# Reading a nanobody interface with a Streptomyces protein

The starting design is a 113-residue nanobody that rests all three CDR loops against helices and loops of its target, a peptidoglycan binding-like domain-containing protein from Streptomyces. All structures and binding changes here are computed predictions, not laboratory measurements.

Target sequence: MTYRSHLAAVLTTVALVGGTLATAGPAQAAPNVPNISKGSGNRAGVLCVQRGVNNWAQRTGQGRPLVEDKLFGSKTEAWVKKFQRASRLSVDGIVGKNTGNSILDNLTNDGTWRSACYGYIPSTRR

Starting nanobody: QVQLQESGGGLVQAGGSLRLSCAASGNTSNLLLMGWYRQAPGKEREFVAAINIGGNTEYADSVKGRFTISRDNAKNTVYLQMNSLKPEDTAVYYCASILLDYWGQGTQVTVSS

Predicted starting complex, target first:
């Protein structure tokens, strides 16, 4: 028995098969969530968008302008556009992957909402 | 469907403590974000605390340092430990599956001065 071969095998195995890897899940590809925009049926995603915009607005002195009602209407669209402008994104009122990244960044105050929203928001985050 | 049942409400004097429980039943496999809301008479329902399935928590500013949310995933139960209670904490407290929009019927908490 050689200590060296065991260590090398363990390191290699942990990266691939070691049960504690972790869960192969940690390679965590970004979720394939369609864009969210006016009239979206993705109620959880809309709630997450509304909360992220409200958090940004509150941090920048604009209060919490959106009712977090899971309904992406004209007011939500208007405030998404304001959010996009402030975040130097394309100002189209559509939450695609780039806007979704910024929404998730505004859900990181304590991490609770970000992790739960991750699967409902289009993004390139892992 | 998911059913949420709150318990543990009651009458308590200011400065006291109370622990609320929320038992979830039904299809509980996707309860990623659980939380507590409250509604005082004549006021809109307000956020109190949330906990995700990994144990991360968030609190309203008005309850930080006094309230603790926790969950037991094996029992599908969420708890709210409320310490240093104030008359302003008087409300009906609702348990919620926040993203899936499931709500309990509420439990009354009354804090007397």

Numbering is sequential along each chain, with no antibody scheme. In CDR1, L33 lies against target T112, W113 and A116. In CDR2, N52, N56 and T57 gather around target T112, while E58 forms a salt bridge with target R51. In CDR3, I98 meets target W113, L99 meets target A116 and Y120, and D101 pairs with target R43 and K70.

Each design is made from, and compared with, the best so far, called the parent sequence.

## CDR3 and the target's aromatic residues

Once I98Y and L100Y are in the sequence, predicted affinity is far lower. In the parent, I98 rests on target W113 and makes a backbone hydrogen bond with target K70, while L100 only grazes target K70 and Y120. Two tyrosines may be too bulky for this loop, but the variant has no reliable pose to confirm it.

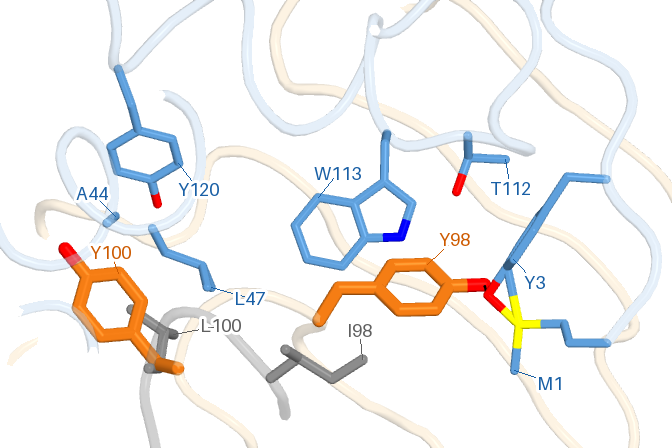
I98Y and L100Y near target L47, W113 and Y120, with old side chains gray, new ones orange and target residues blue. Each close-up shows one of several predicted models, with close polar atoms joined by dashes; the discussion ignores those that don't recur across predictions.

With T57E and L99N, the binder is expected to grip the target far worse. T57 had a backbone hydrogen bond with target T112, and L99 covered target A116 and Y120. The new placement is uncertain, though a polar amide plausibly makes a poor replacement for leucine on a nonpolar surface.

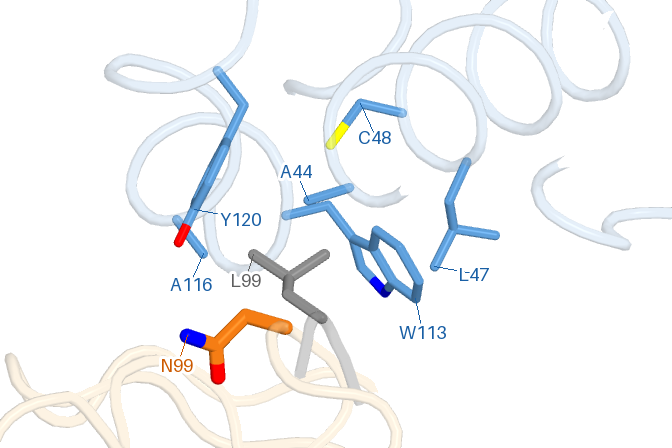
L99N, laid onto the parent's pose, near target W113, A116 and Y120.

## The salt bridges and their surroundings

Bearing N30D and E58D, the binder is predicted to bind more strongly, and this design becomes the parent sequence. In CDR1, position 30 gives up a glancing contact with target Y120. D58 keeps the salt bridge to target R51 and the hydrogen bond to target W113, and now packs against that tryptophan as well as target T112. In this model the shorter acid also sits clear of target D110. Snugger packing or less repulsion could help, but neither swap is tested alone.

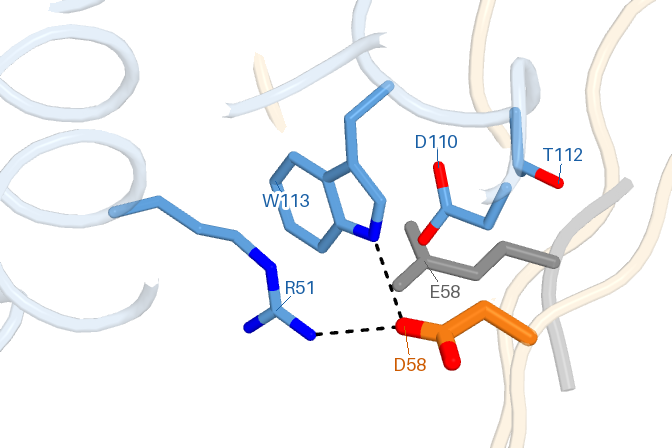
E58D among target R51, D110, T112 and W113.

In the N56T and D101E variant, predicted recognition is far poorer. N56 lay against target T112, and D101 bridged target R43 and K70. Glutamate preserves the charge but reaches farther, while threonine adds a branch beside the CDR2 backbone. Either could disturb the fit, and no dependable pose distinguishes them.

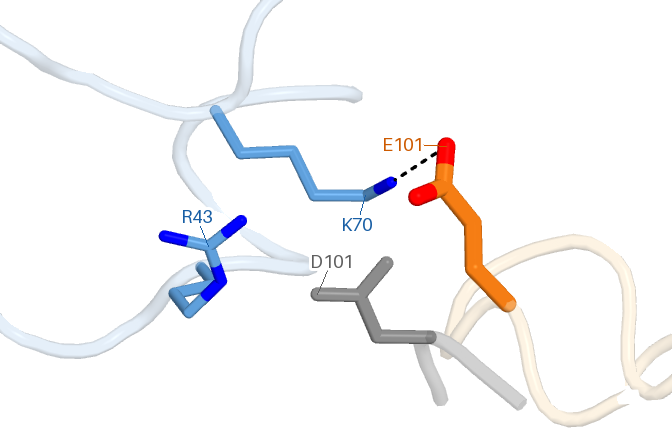
D101E beside target R43 and K70.

Once L99V and D101S are introduced, computed affinity falls steeply and the binder cannot be placed with confidence. Valine shortens a side chain that reaches target L47, A116 and Y120 in this parent. Serine removes the charge facing target R43 and K70, so CDR3 may lose packing and electrostatic attraction together.

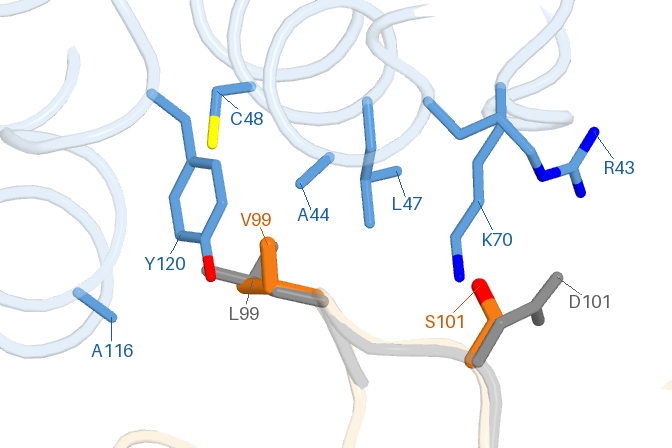
L99V and D101S, laid onto the parent's pose, near target R43, L47, K70 and Y120.

With L32Y and D101R, the modelled grip is much worse. A larger ring replaces the CDR1 leucine on target A116, and a positive side chain replaces the acid paired with target R43 and K70. Repulsion is a reasonable suspect, although the new contacts are unresolved.

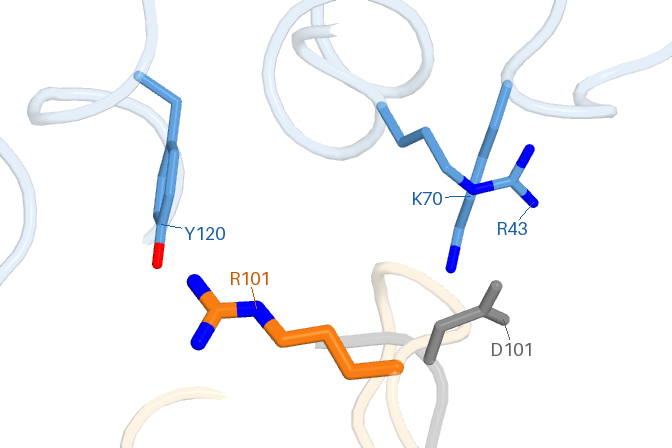
D101R, overlaid on the parent's pose, with target R43, K70 and Y120.

Bearing I51H and D58T, the binder is expected to bind far less strongly and finds no convincing pose. I51 had no stable target contact, whereas D58 engaged target R51, T112 and W113. Threonine cannot supply that salt bridge, and histidine might separately alter how CDR2 folds.

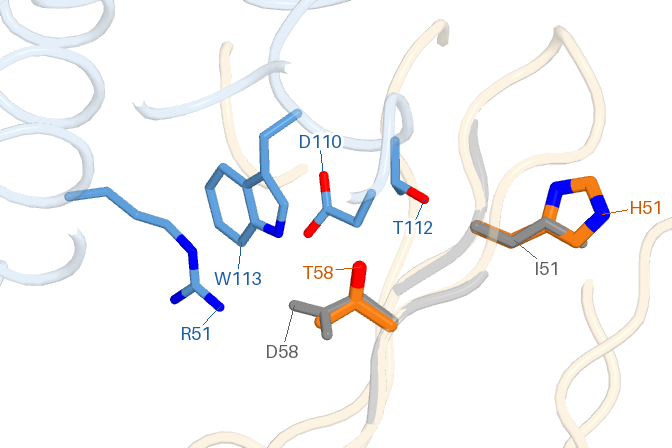
D58T and I51H, laid onto the parent's pose, with target R51, D110, T112 and W113.

## The surface around target W113 and A116

In the N52H, I98L and L99F variant, computed recognition is far poorer. N52 had hydrogen bonds to target S115 and the backbone of target G111 and T112, while I98 and L99 supplied nonpolar packing. Both CDR3 replacements remain hydrophobic, so their shapes or disrupted CDR2 hydrogen bonds may be responsible. The pose is too uncertain to tell.

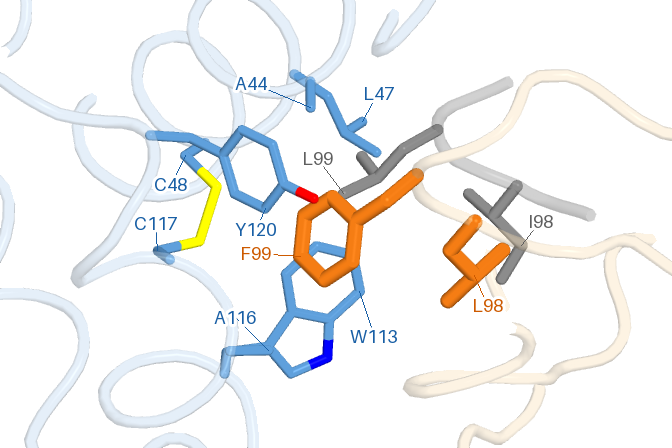
L99F and I98L near target L47, W113, A116 and Y120.

Once L33Y and L99E are in the sequence, expected affinity is much lower, with no trustworthy placement. The two leucines shared target A116, with L33 also against target T112 and W113. Tyrosine may crowd that space, and burying glutamate would mean stripping water from a charge.

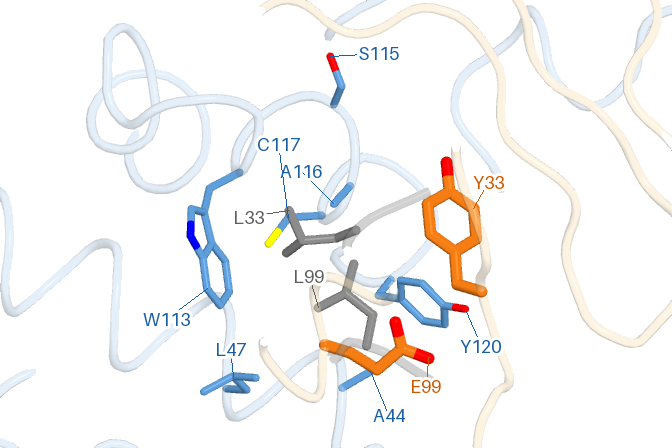
L99E and L33Y near target L47, W113, A116 and Y120.

With L33W, I98V and L99D, the predicted grip is again far worse. These swaps enlarge the residue on target T112, trim one on target W113 and put an acid where leucine met target L47 and Y120. The arrangement is unresolved, but crowding and buried charge are again plausible costs.

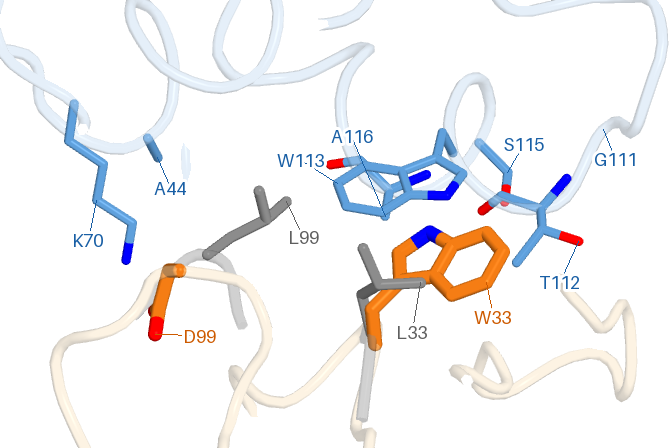
L99D and L33W, overlaid on the parent's pose, near target A44, T112, W113 and A116.

Bearing D30N, L32N and L99M, the binder is predicted to bind more strongly, and all three swaps enter the parent sequence. The restored N30 makes no lasting contact, and N32 only brushes target A116. M99 keeps target A116 and Y120, leaves target L47, and reaches target A44, C48 and W113. Its flexible, unbranched chain may follow this nonpolar surface better than leucine does.

Contacts shift elsewhere too. Binder F47 now meets target R51, binder A50 meets target W113, and binder D61 hydrogen-bonds to target Q58, while binder N52 loses its bond to the backbone of target T112. The gain belongs to the whole combination.

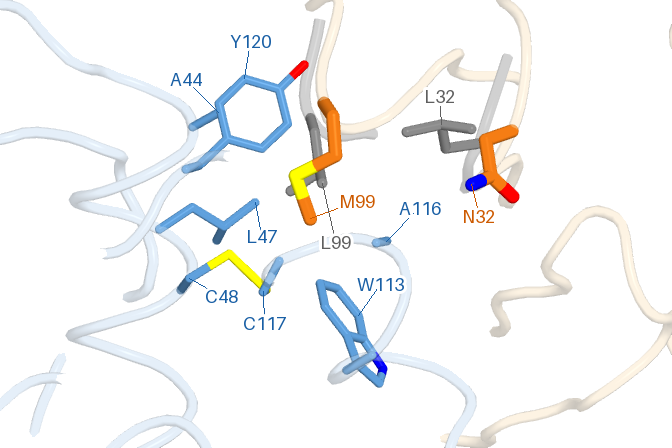
L99M and L32N with target A44, C48, W113, A116 and Y120.

## CDR2 and CDR3 together

In the N52E and D101R variant, modelled recognition is much poorer. N52 touched target T112 and hydrogen-bonded to target S115, and glutamate lacks its donor group. Arginine again reverses the charge opposite target R43 and K70. Both could hurt, though no reliable pose shows how.

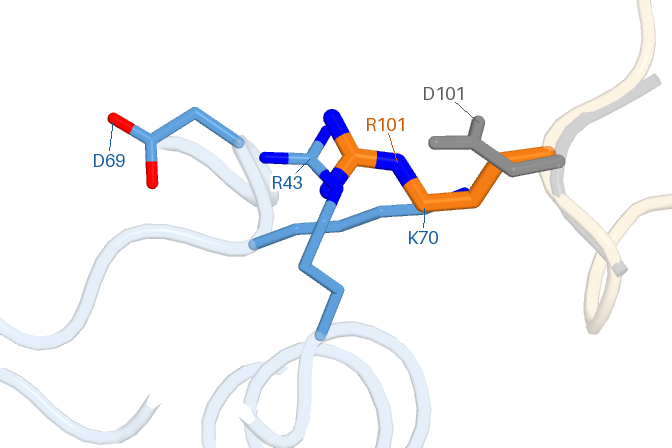
D101R, laid onto the parent's pose, near target R43, D69 and K70.

Once N52Y and I98L are in place, predicted affinity is far lower. L98 retains the backbone hydrogen bond with target K70 and the contact with target W113. Y52 lies against target S115 and A116, giving up asparagine's hydrogen bond and its contact with target T112. That points toward position 52, without clearing the leucine.

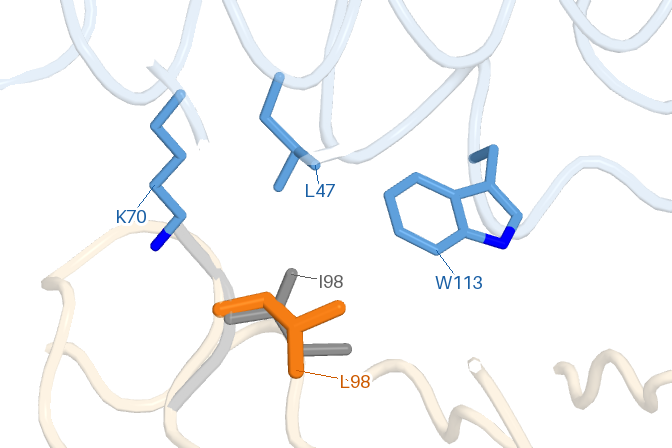
I98L, with the old binder laid onto the new pose, beside target L47, K70 and W113.

With T57H and M99W, the binder is expected to grip far worse, and its position becomes uncertain. Tryptophan's rigid double ring may not fit where methionine lay among target A44, C48, W113, A116 and Y120. Histidine also adds bulk at the backbone contact with target T112.

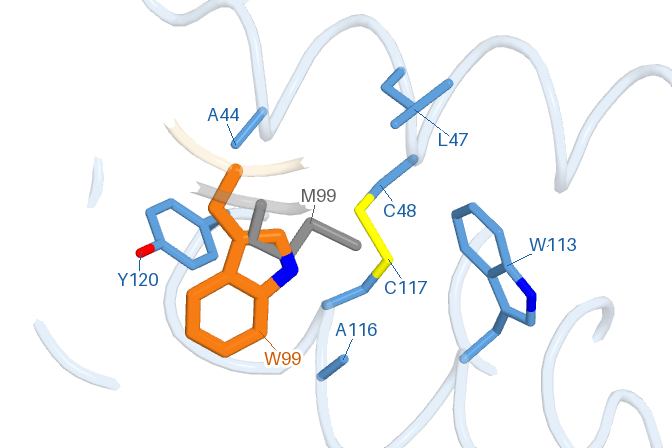
M99W among target A44, C48, W113, A116 and Y120.

Bearing I98P and M99V, the binder is predicted to bind less strongly. P98 preserves the contacts with target K70 and W113, and binder N56 gains one with target D110. V99, however, retains only target Y120 from methionine's partners, suggesting that it is too short to fill the site.

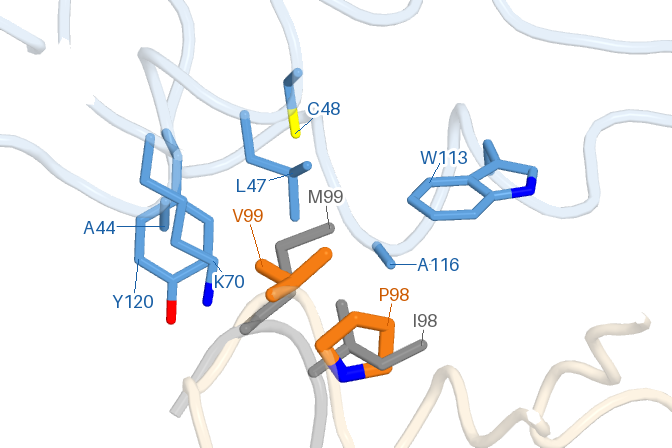
M99V and I98P near target A44, K70, W113 and Y120.

In the T57Q and D101Y variant, computed recognition is far poorer, with no settled pose. Glutamine lengthens the residue beside target T112, and tyrosine removes the charge that paired with target R43 and K70. Losing those salt bridges is a likely contributor.

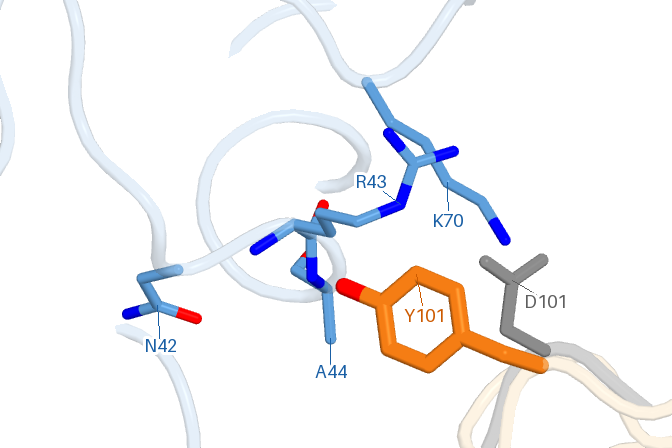
D101Y, overlaid on the parent's pose, near target R43 and K70.

Once T57A and L100E are in the sequence, predicted affinity is far higher, and both swaps are kept. A57 loses the backbone hydrogen bond and only skims target D110 and T112. E100 has no persistent contact where leucine grazed target Y120. Binder N52 gains a hydrogen bond to the backbone of target G111, while binder A50 and N56 lose their packing on target W113 and T112, respectively.

These contacts do not explain so large a gain. A small alanine may let CDR2 settle, or the added acid may suit the positive target surface near CDR3.

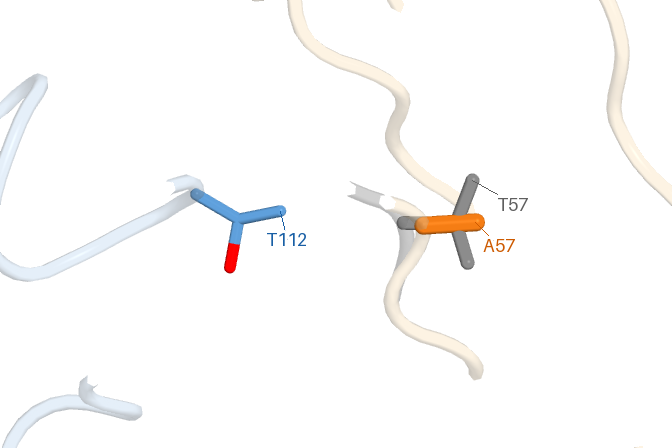
T57A beside target T112.

## The whole interface

That design is the best overall and is predicted to bind far better than the start. It carries L32N, T57A, E58D, L99M and L100E.

Final nanobody: QVQLQESGGGLVQAGGSLRLSCAASGNTSNLNLMGWYRQAPGKEREFVAAINIGGNADYADSVKGRFTISRDNAKNTVYLQMNSLKPEDTAVYYCASIMEDYWGQGTQVTVSS

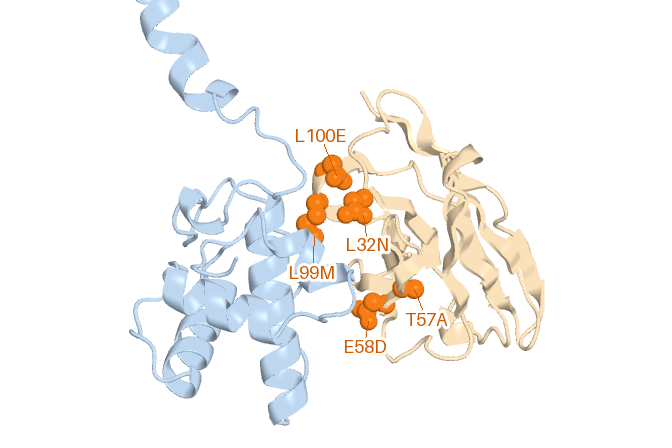
The final complex, with the target pale blue, the binder pale orange and side chains that differ from the start as orange spheres.

The predictions favor a nonpolar center, with binder L33, I98 and M99 around target W113 and A116. Flexible methionine appears best suited to position 99, where designs with polar, acidic, aromatic or shorter residues all lose ground. Aspartates flank this center: binder D101 pairs with target R43 and K70, and binder D58 with target R51, although the like charge of target D110 is close again in the final model. Binder N52 supplies a small hydrogen-bonding amide, and framework residues E44, F47 and D61 extend the interface to target V67, R51 and Q58, respectively.

The predictions also favor alanine at binder position 57 together with glutamate at 100. They disfavor aromatic bulk at 33, larger residues at 52, loss of the acid at 58, and every replacement tried for D101, even glutamate. Because the swaps always come in groups, each of these preferences remains an inference.